Designing a minibinder against a Pseudomonas turukhanskensis DUF4878 protein

The target is a DUF4878 domain-containing protein from Pseudomonas turukhanskensis, and the sequence used may be a single domain of it.

Target sequence: MLTRMPPPSTTSRRAVNLYALLATFTACAESPKLDSLEQVRAFITIVVGQAATDEAEAFALLKAHIEAAKGHCPLSIADLDAIAARFTRAAAQRLADLGEPTGVVEFISEKRVGETMVREQFLQHRGRYPSLWTFDFYRTAGGWTLFSVNTDRDAAELLAF

The starting design is a minibinder of 63 residues: RRVITPRDQLIDFFDFFRSAGLPGDFDPDDAERIIDESGDDPSSAQAALRYFARAYRESAARR

This is the structural model for those sequences.
Amino acid sequence: MLTRMPPPSTTSRRAVNLYALLATFTACAESPKLDSLEQVRAFITIVVGQAATDEAEAFALLKAHIEAAKGHCPLSIADLDAIAARFTRAAAQRLADLGEPTGVVEFISEKRVGETMVREQFLQHRGRYPSLWTFDFYRTAGGWTLFSVNTDRDAAELLAF
Amino acid sequence: RRVITPRDQLIDFFDFFRSAGLPGDFDPDDAERIIDESGDDPSSAQAALRYFARAYRESAARR
Repeated sequence: MLTRMPPPSTTSRRAVNLYALLATFTACAESPKLDSLEQVRAFITIVVGQAATDEAEAFALLKAHIEAAKGHCPLSIADLDAIAARFTRAAAQRLADLGEPTGVVEFISEKRVGETMVREQFLQHRGRYPSLWTFDFYRTAGGWTLFSVNTDRDAAELLAF
Repeated sequence: RRVITPRDQLIDFFDFFRSAGLPGDFDPDDAERIIDESGDDPSSAQAALRYFARAYRESAARR
């Protein structure tokens, strides 16, 4: 039966569930606000992971977060666009110095400042040397909101005493 | 989990949406099977991630 193109009434239960999942995902989509640090880490994992195959999409996800925060986010769209432009201008040098992304992401640290600020550090694994991604979030009525993104620091800073 | 493969990223993405209050009318076992089917191949996991990332962006734009 798997070699036959079935009409919808004979579509396997697994195939129906895949389409239903994807359709529900697109139809019910309100972007979740980041209420917990677990959600913050998950969101960043997605952003850094997506950058391995589509750097523009990674920054588009950050932009969507700022838009969903409805003005609570300290980082403006213009600020993010400037960061993205700088990141894009560095792409050839990053490839030459660090190699191709492997697709693997590594959570390094979560450093809290009081109850309301957090710094998240992640490595994007690459063929020659990792890329360090640093995100700062601030707690507002809209949840954890992006304050800063930095991709220019050397991962060797993690080896400091 | 400190080291996160493309398959793990896909699982984390789905869990992120589930914890954020997406409708719970999907069977978790079916969702896990869909993730496993997509994640058997790193390229398939990355393609699924791109699809979910686009869906996230489009939902944020509707707010």

The site takes in the target's helical surface from Gln39 to Ala68, loop residues around Pro32, Lys70 and Gly103, and a strand running from Val105 to Phe107. All structures and effects described here come from computation, and none has been measured by experiment. The starting design has no reliably modelled position on the target. Each variant is made from the working design, the best so far, and is compared with it. Replacements always refer to binder positions.

L22I leaves predicted affinity about the same. In the model, the new isoleucine in a binder loop rests against target Pro32, but this exchange of similar hydrophobic side chains brings no clear gain, and Leu22 stays.

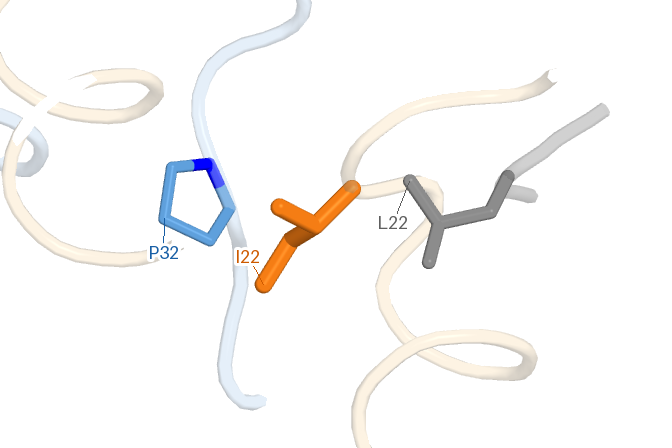
L22I beside target Pro32, with the old side chain in gray, the new one in orange and target residues in blue, as in all the close-ups. Only one of the repeated predictions is pictured each time, with dashes for its possible hydrogen bonds; some don't hold up in repeat predictions, and the text doesn't count them.

With Q46N, predicted affinity is lower. The replacement shortens an amide side chain in the binder's third helix. Neither version is placed reliably on the target, so contacts cannot explain the difference, and Gln46 is retained.

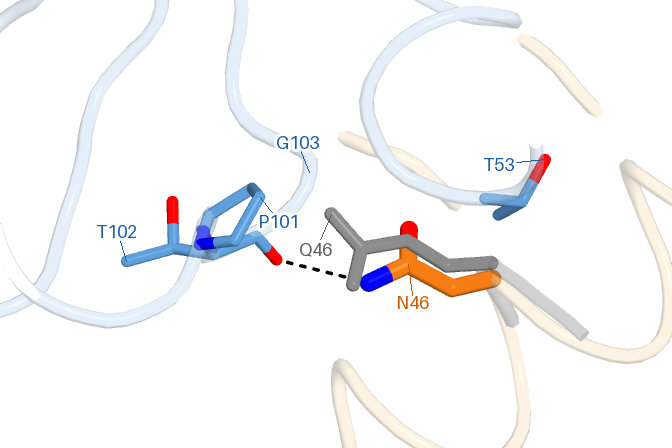
Q46N with target Thr53, Pro101, Thr102 and Gly103.

A60V is expected to enhance affinity. The binder now takes up a defined position, with Val60, late in its third helix, nestled against target Pro32, Ala64 and Ala68. A small branched side chain plausibly suits this patch of compact nonpolar residues. This variant becomes the working design.

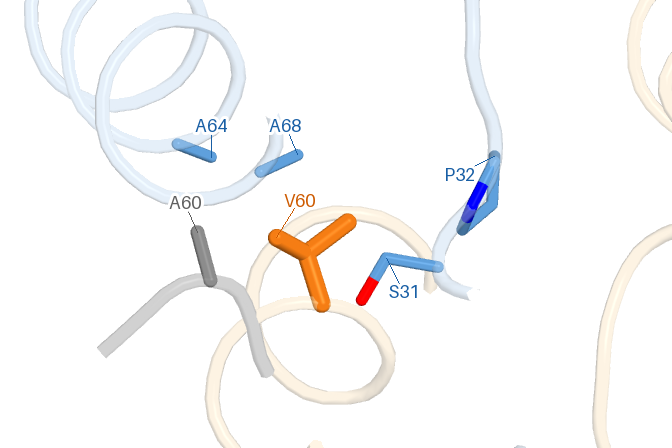
A60V with target Ser31, Pro32, Ala64 and Ala68.

The predicted effect of R50F is negative. Arg50, in the binder's third helix, has a backbone hydrogen bond to target Gln50, whereas the variant cannot be placed with confidence. Phenylalanine could in principle make the same bond, so the cause may instead be an aromatic ring near a polar part of the target. Arg50 is kept.

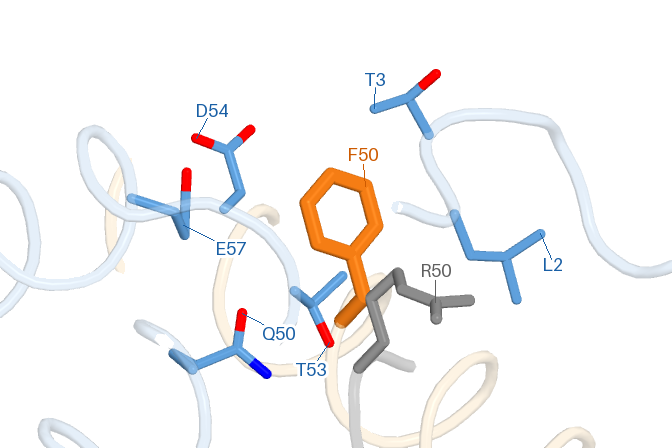
R50F with target Gln50, Thr53, Asp54 and Glu57.

R1Y/R2Y/Q9M/F13L gives much lower predicted affinity, and the defined binding mode disappears. In the working design, binder Arg1 forms a salt bridge with target Glu106 and touches Ile108, while binder Arg2 pairs its backbone with target Phe107. In the binder's first helix, Gln9 hydrogen-bonds to the backbone of target Gly103, and Phe13 lies against target Ile46. The variant removes charges, a polar amide and an aromatic ring at once, so no single replacement can be blamed. It is dropped.

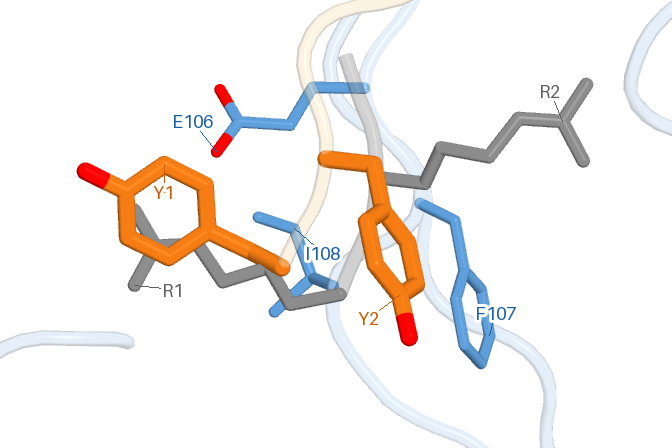
R1Y and R2Y with target Glu106, Phe107 and Ile108.

R1Y/I34K/R57V/R63T is expected to reduce affinity sharply, again leaving no dependable placement. Besides losing Arg1, the binder gives up Arg57 in its third helix, which forms a salt bridge with target Glu57 and lies along target Ala60 and Ala64. Valine offers neither that charge nor that reach. Binder Arg63 had touched target Ser31, while Ile34 in the second helix has no lasting target contact and may support the binder's fold. These contributions cannot be separated, and none of the replacements is kept.

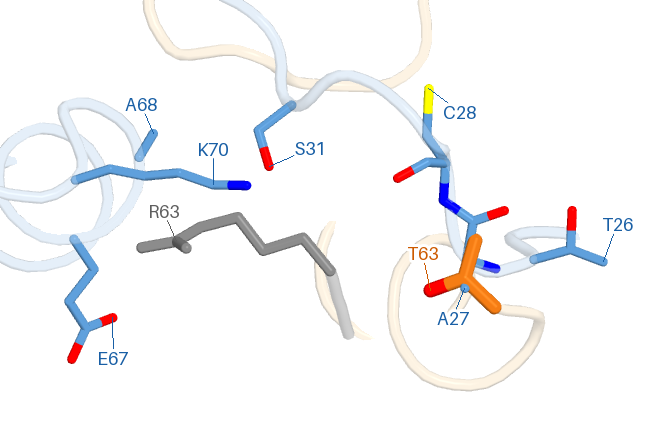
R63T with target Ser31, Glu67, Ala68 and Lys70.

For A45I, predicted affinity is higher. Neither side chain at this third-helix position contacts the target consistently, but the binder shifts and its neighboring Gln46 gains a hydrogen bond to target Thr53. The benefit therefore seems indirect, perhaps through packing within the binder. Ile45 joins the working design.

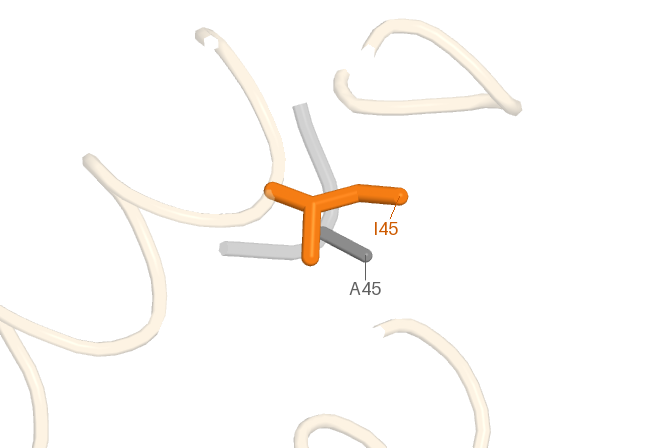
A45I, with no target residue close enough to be drawn.

The reversion V60A has a roughly neutral predicted effect. Alanine keeps the contact with target Ala64 but no longer reaches Pro32 or Ala68. As the binder moves, its Ser19 gains a backbone hydrogen bond to target Gln39, and its Arg57 leaves target Leu61. The new bond may offset the lost packing, and the value of valine appears to depend on the rest of the design. Val60 remains.

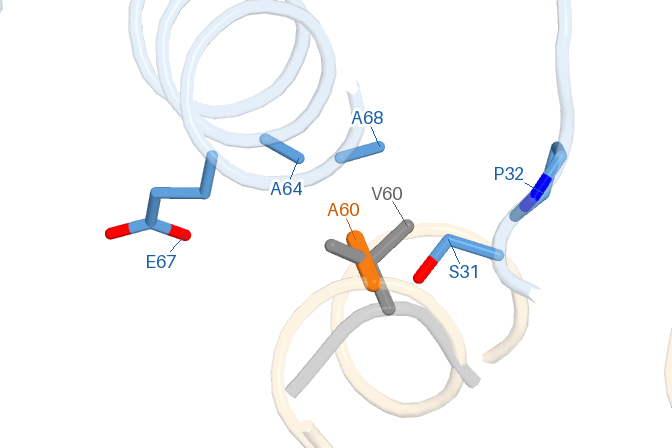
V60A with target Pro32, Ala64, Glu67 and Ala68.

D25N makes little difference to predicted affinity. This binder loop position has no persistent target contact with or without its negative charge, although the binder shifts. Asp25 stays.

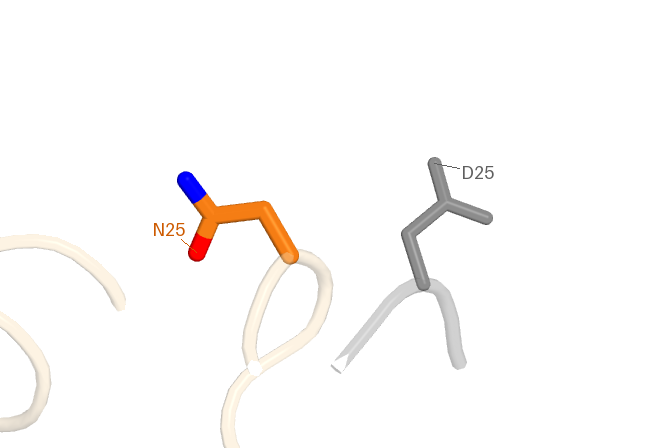
D25N, with no target residue within drawing range.

The predicted effect of V3A/E32D/L49F/A55F is strongly negative, and the model no longer settles on a binding mode. Binder Val3 had rested on target Glu106, and Leu49 in the third helix only grazed target Ile46 and Gln50. Binder Glu32 and Ala55 had no regular target contact. The added rings might crowd the interface or the binder's own helices, but the combination leaves the cause open. The working design is unchanged.

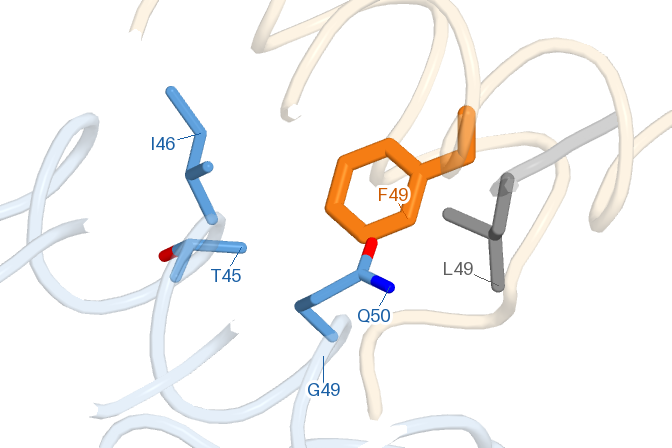
L49F with target Thr45, Ile46, Gly49 and Gln50.

Q9S lowers predicted affinity. Binder Gln9 reaches the backbone of target Gly103, whereas serine merely brushes target Thr45. In the shifted complex, binder Arg50 meets target Asp54 and binder Arg57 loses target Leu61. Serine is polar but probably too short to make the hydrogen bond, so Gln9 is retained.

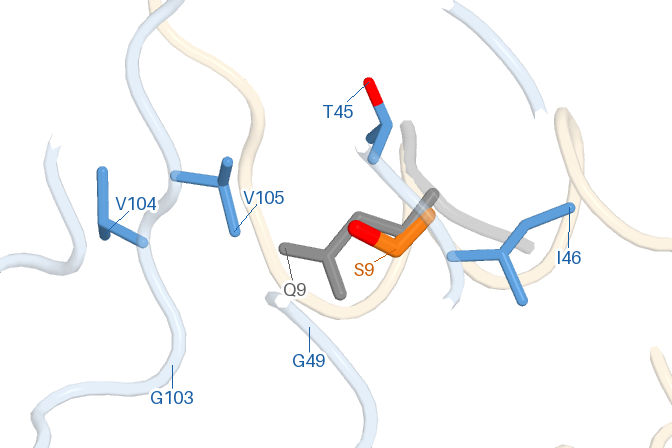
Q9S with target Thr45, Ile46, Gly103 and Val105.

I4A has a positive predicted effect. Ile4, in the binder's N-terminal segment, packs against target Thr45 and Val105 and forms a backbone hydrogen bond with Val105. Alanine gives up the packing but keeps the bond, and the binder moves. Backbone pairing seems to matter more than side-chain bulk here, and a smaller residue may let the segment sit more comfortably along the target strand. Ala4 is carried forward.

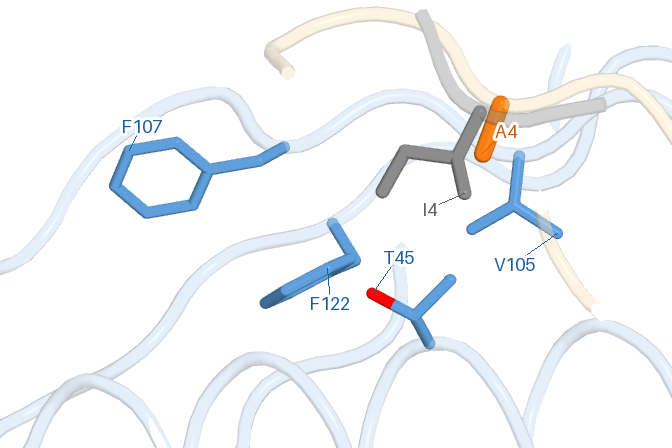
I4A with target Thr45, Val105, Phe107 and Phe122.

With P23V, predicted affinity is essentially unchanged. This binder loop position stays clear of the target, but a shift brings binder Phe16 onto target Ile46, and binder Leu22 and Val60 onto target Pro32. Binder Arg63 also moves away from target Lys70. These rearrangements yield no net gain, and Pro23 is kept.

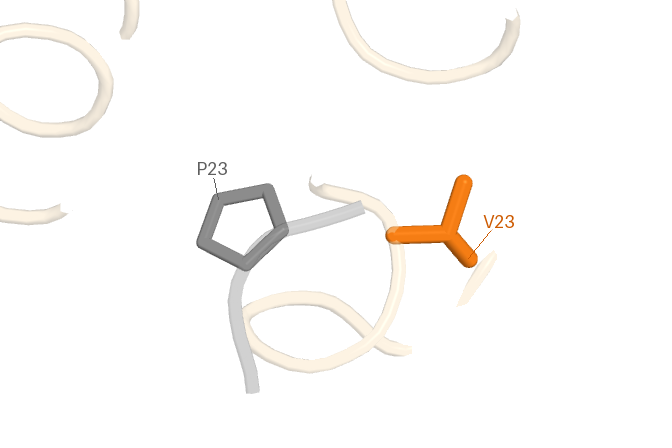
P23V, with no target residue near enough to appear.

R63S is expected to enhance affinity. The binder's C-terminal arginine touches target Ser31 and Lys70, which puts positive charges close together. After a shift, serine keeps the Ser31 contact and makes a backbone hydrogen bond to Lys70. Relief of charge repulsion, together with that bond, is a likely explanation. Ser63 enters the working design.

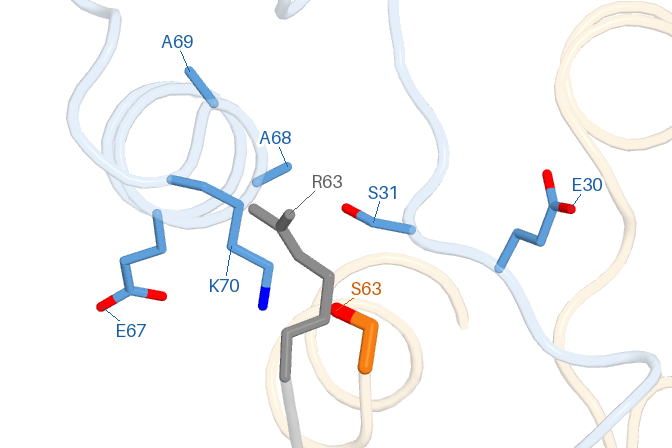
R63S with target Glu30, Ser31, Glu67 and Lys70.

Predicted affinity is lower for R1I/D12Y/G21F/E58W. In the binder's first helix, Tyr12 packs against target Thr45, which aspartate only skimmed. In the following loop, Phe21 trades glycine's faint contact with target Pro32 for an equally faint one with Ala29. Binder positions 1 and 58 make no consistent contact before or after, so the earlier Arg1 salt bridge is already absent. The binder shifts, its Arg57 gaining target Leu61 and its Ser63 a hydrogen bond to target Ser31, while its Val60 loses target Glu67. These mixed changes do not identify a cause, and the variant is set aside.

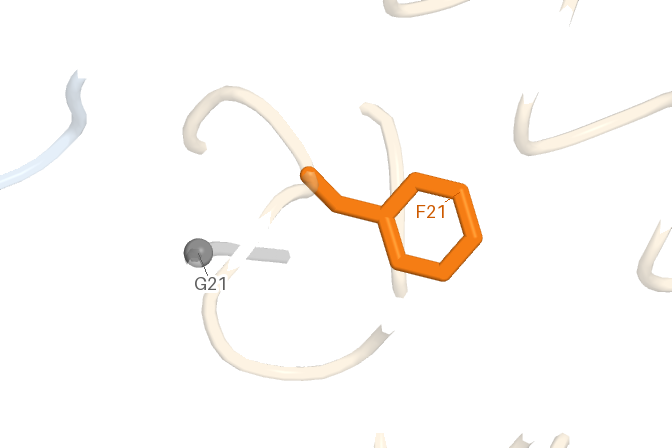
G21F, with no target residue close enough to be shown.

F13E/F26L/Y51D/Y56H has a large negative predicted effect and leaves the binder's position uncertain. Binder Phe13 had covered target Ile46, and Tyr56 in the third helix had lain against target Pro32, Phe43, Leu61 and Ala64. Glutamate and the smaller, more polar histidine are probably poor partners for this hydrophobic surface. Binder Phe26 and Tyr51 have no stable target contact, but replacing them could disturb the fold, so the blame cannot be assigned. All four original residues stay.

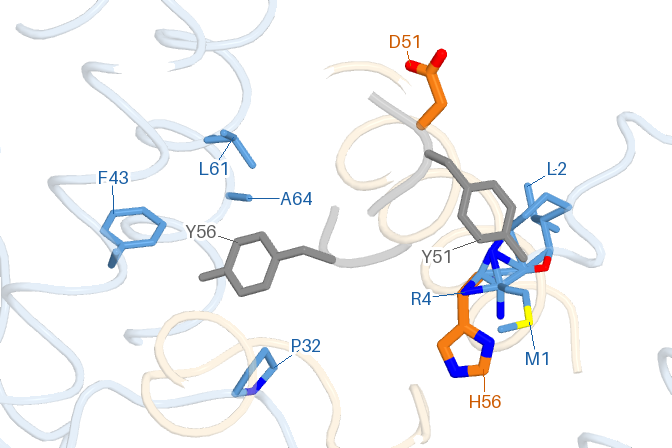
Y56H and Y51D with target residues including Pro32, Phe43, Leu61 and Ala64.

D27E is expected to reduce affinity. Neither acid in this binder loop engages the target, yet the complex rearranges. Binder Phe26 and Ala53 pick up target Leu21 and Gln50, respectively, while binder Gln46 loses its hydrogen bond to target Thr53. Binder Tyr56 also leaves target Ala64, and binder Val60 leaves target Glu67. The longer side chain may alter the loop and so unseat the third helix. Asp27 is retained.

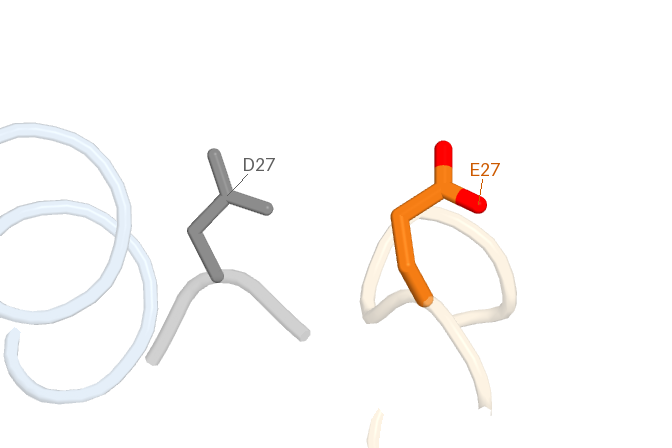
D27E, with no target residue in drawing range.

For Y51F, the predicted effect is negative. Tyr51 in the binder's third helix has no sustained target contact, while phenylalanine meets target Leu18 as the binder shifts. The added contact does not explain the loss, though the missing hydroxyl may matter within the binder. Tyr51 stays.

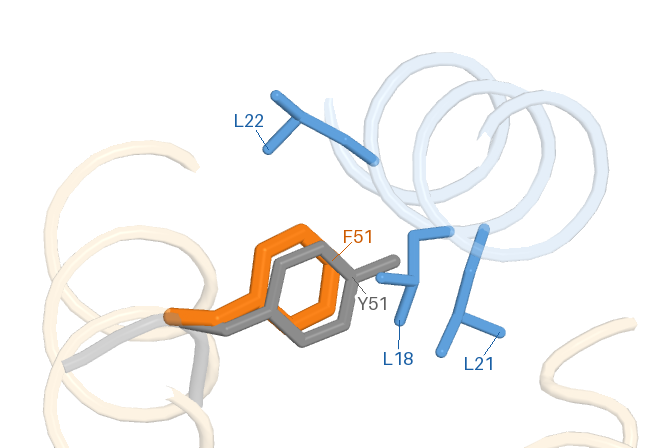
Y51F with target Leu18, Leu21 and Leu22.

R2P/D8E/D12I/A20L gives higher predicted affinity. Binder Pro2 preserves the backbone hydrogen bond with target Phe107, presumably through its carbonyl, and may stiffen the N-terminal segment. In the binder's first helix, Glu8 stays off the target as aspartate did, Ile12 packs against target Ala42 where aspartate only grazed Thr45, and Leu20 takes over alanine's contact with target Pro32. The binder also shifts. Better nonpolar coverage is a plausible reason, though no replacement can be credited alone. This variant becomes the working design.

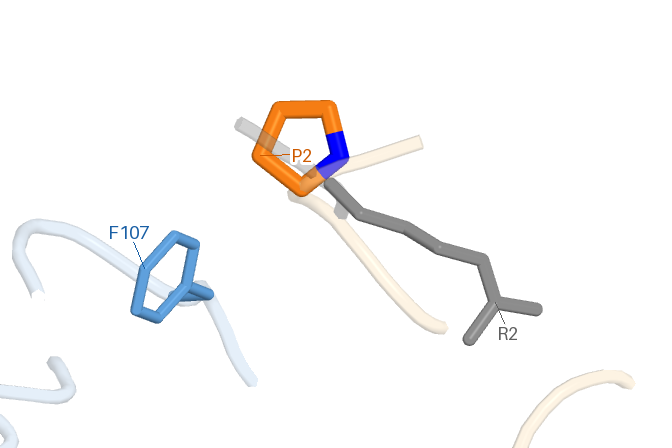
R2P beside target Phe107.

The best design overall therefore carries R2P/I4A/D8E/D12I/A20L/A45I/A60V/R63S. Its predicted affinity is much higher than that of the starting design, and its interface is modelled with confidence.

Final sequence: RPVATPREQLIIFFDFFRSLGLPGDFDPDDAERIIDESGDDPSSIQAALRYFARAYRESVARS

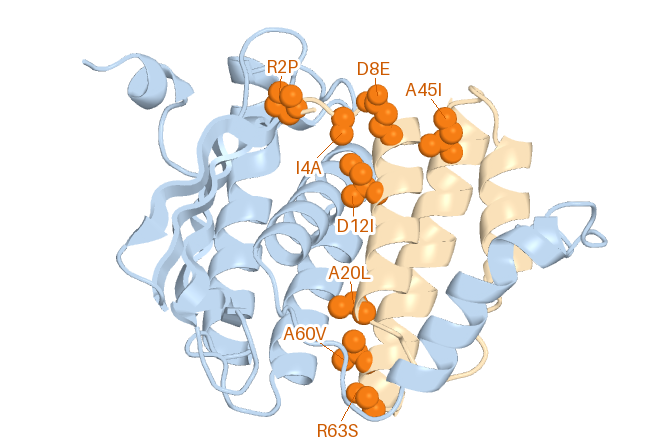
The final complex, with the target in pale blue, the binder in pale orange and side chains that differ from the start as orange spheres.

Against this target, the predictions favor a binder that pairs with the exposed strand and covers the nonpolar surface of the helices. Binder positions 2 and 4 make backbone hydrogen bonds to target Phe107 and Val105, with a small side chain preferred at 4 and Val3 resting on target Glu106. Position 9 favors a polar side chain as long as glutamine, to reach the backbone of target Gly103.

The hydrophobic center of the modelled interface has binder Ile12 on target Ala42, binder Phe13 on target Ile46, and binder Phe16 across target Leu34, Gln39, Ala42, Phe43 and Ile46. Binder Tyr56 covers target Phe43, Leu61 and Ala64, with binder Ala53 also touching Leu61. Aliphatic side chains at binder positions 20, 22 and 60 surround target Pro32, although alanine at 60 can do about as well as valine. Several of these roles rest on modelled contacts or combined replacements rather than isolated tests.

Around that center, the predictions favor matched polar partners: binder Ser19 with target Gln39, binder Gln46 with target Thr53, binder Arg57 with target Glu57, and a small uncharged side chain at binder position 63 beside target Lys70. They argue against a positive side chain near that lysine, shorter side chains at binder positions 9 and 46, phenylalanine at 50 and, less certainly, polar replacements of the aromatic residues at the interface. Binder positions without steady target contact also need care, since the predictions prefer Ile45, Asp27 and Tyr51 to the alternatives tried, and an added contact alone does not ensure higher predicted affinity.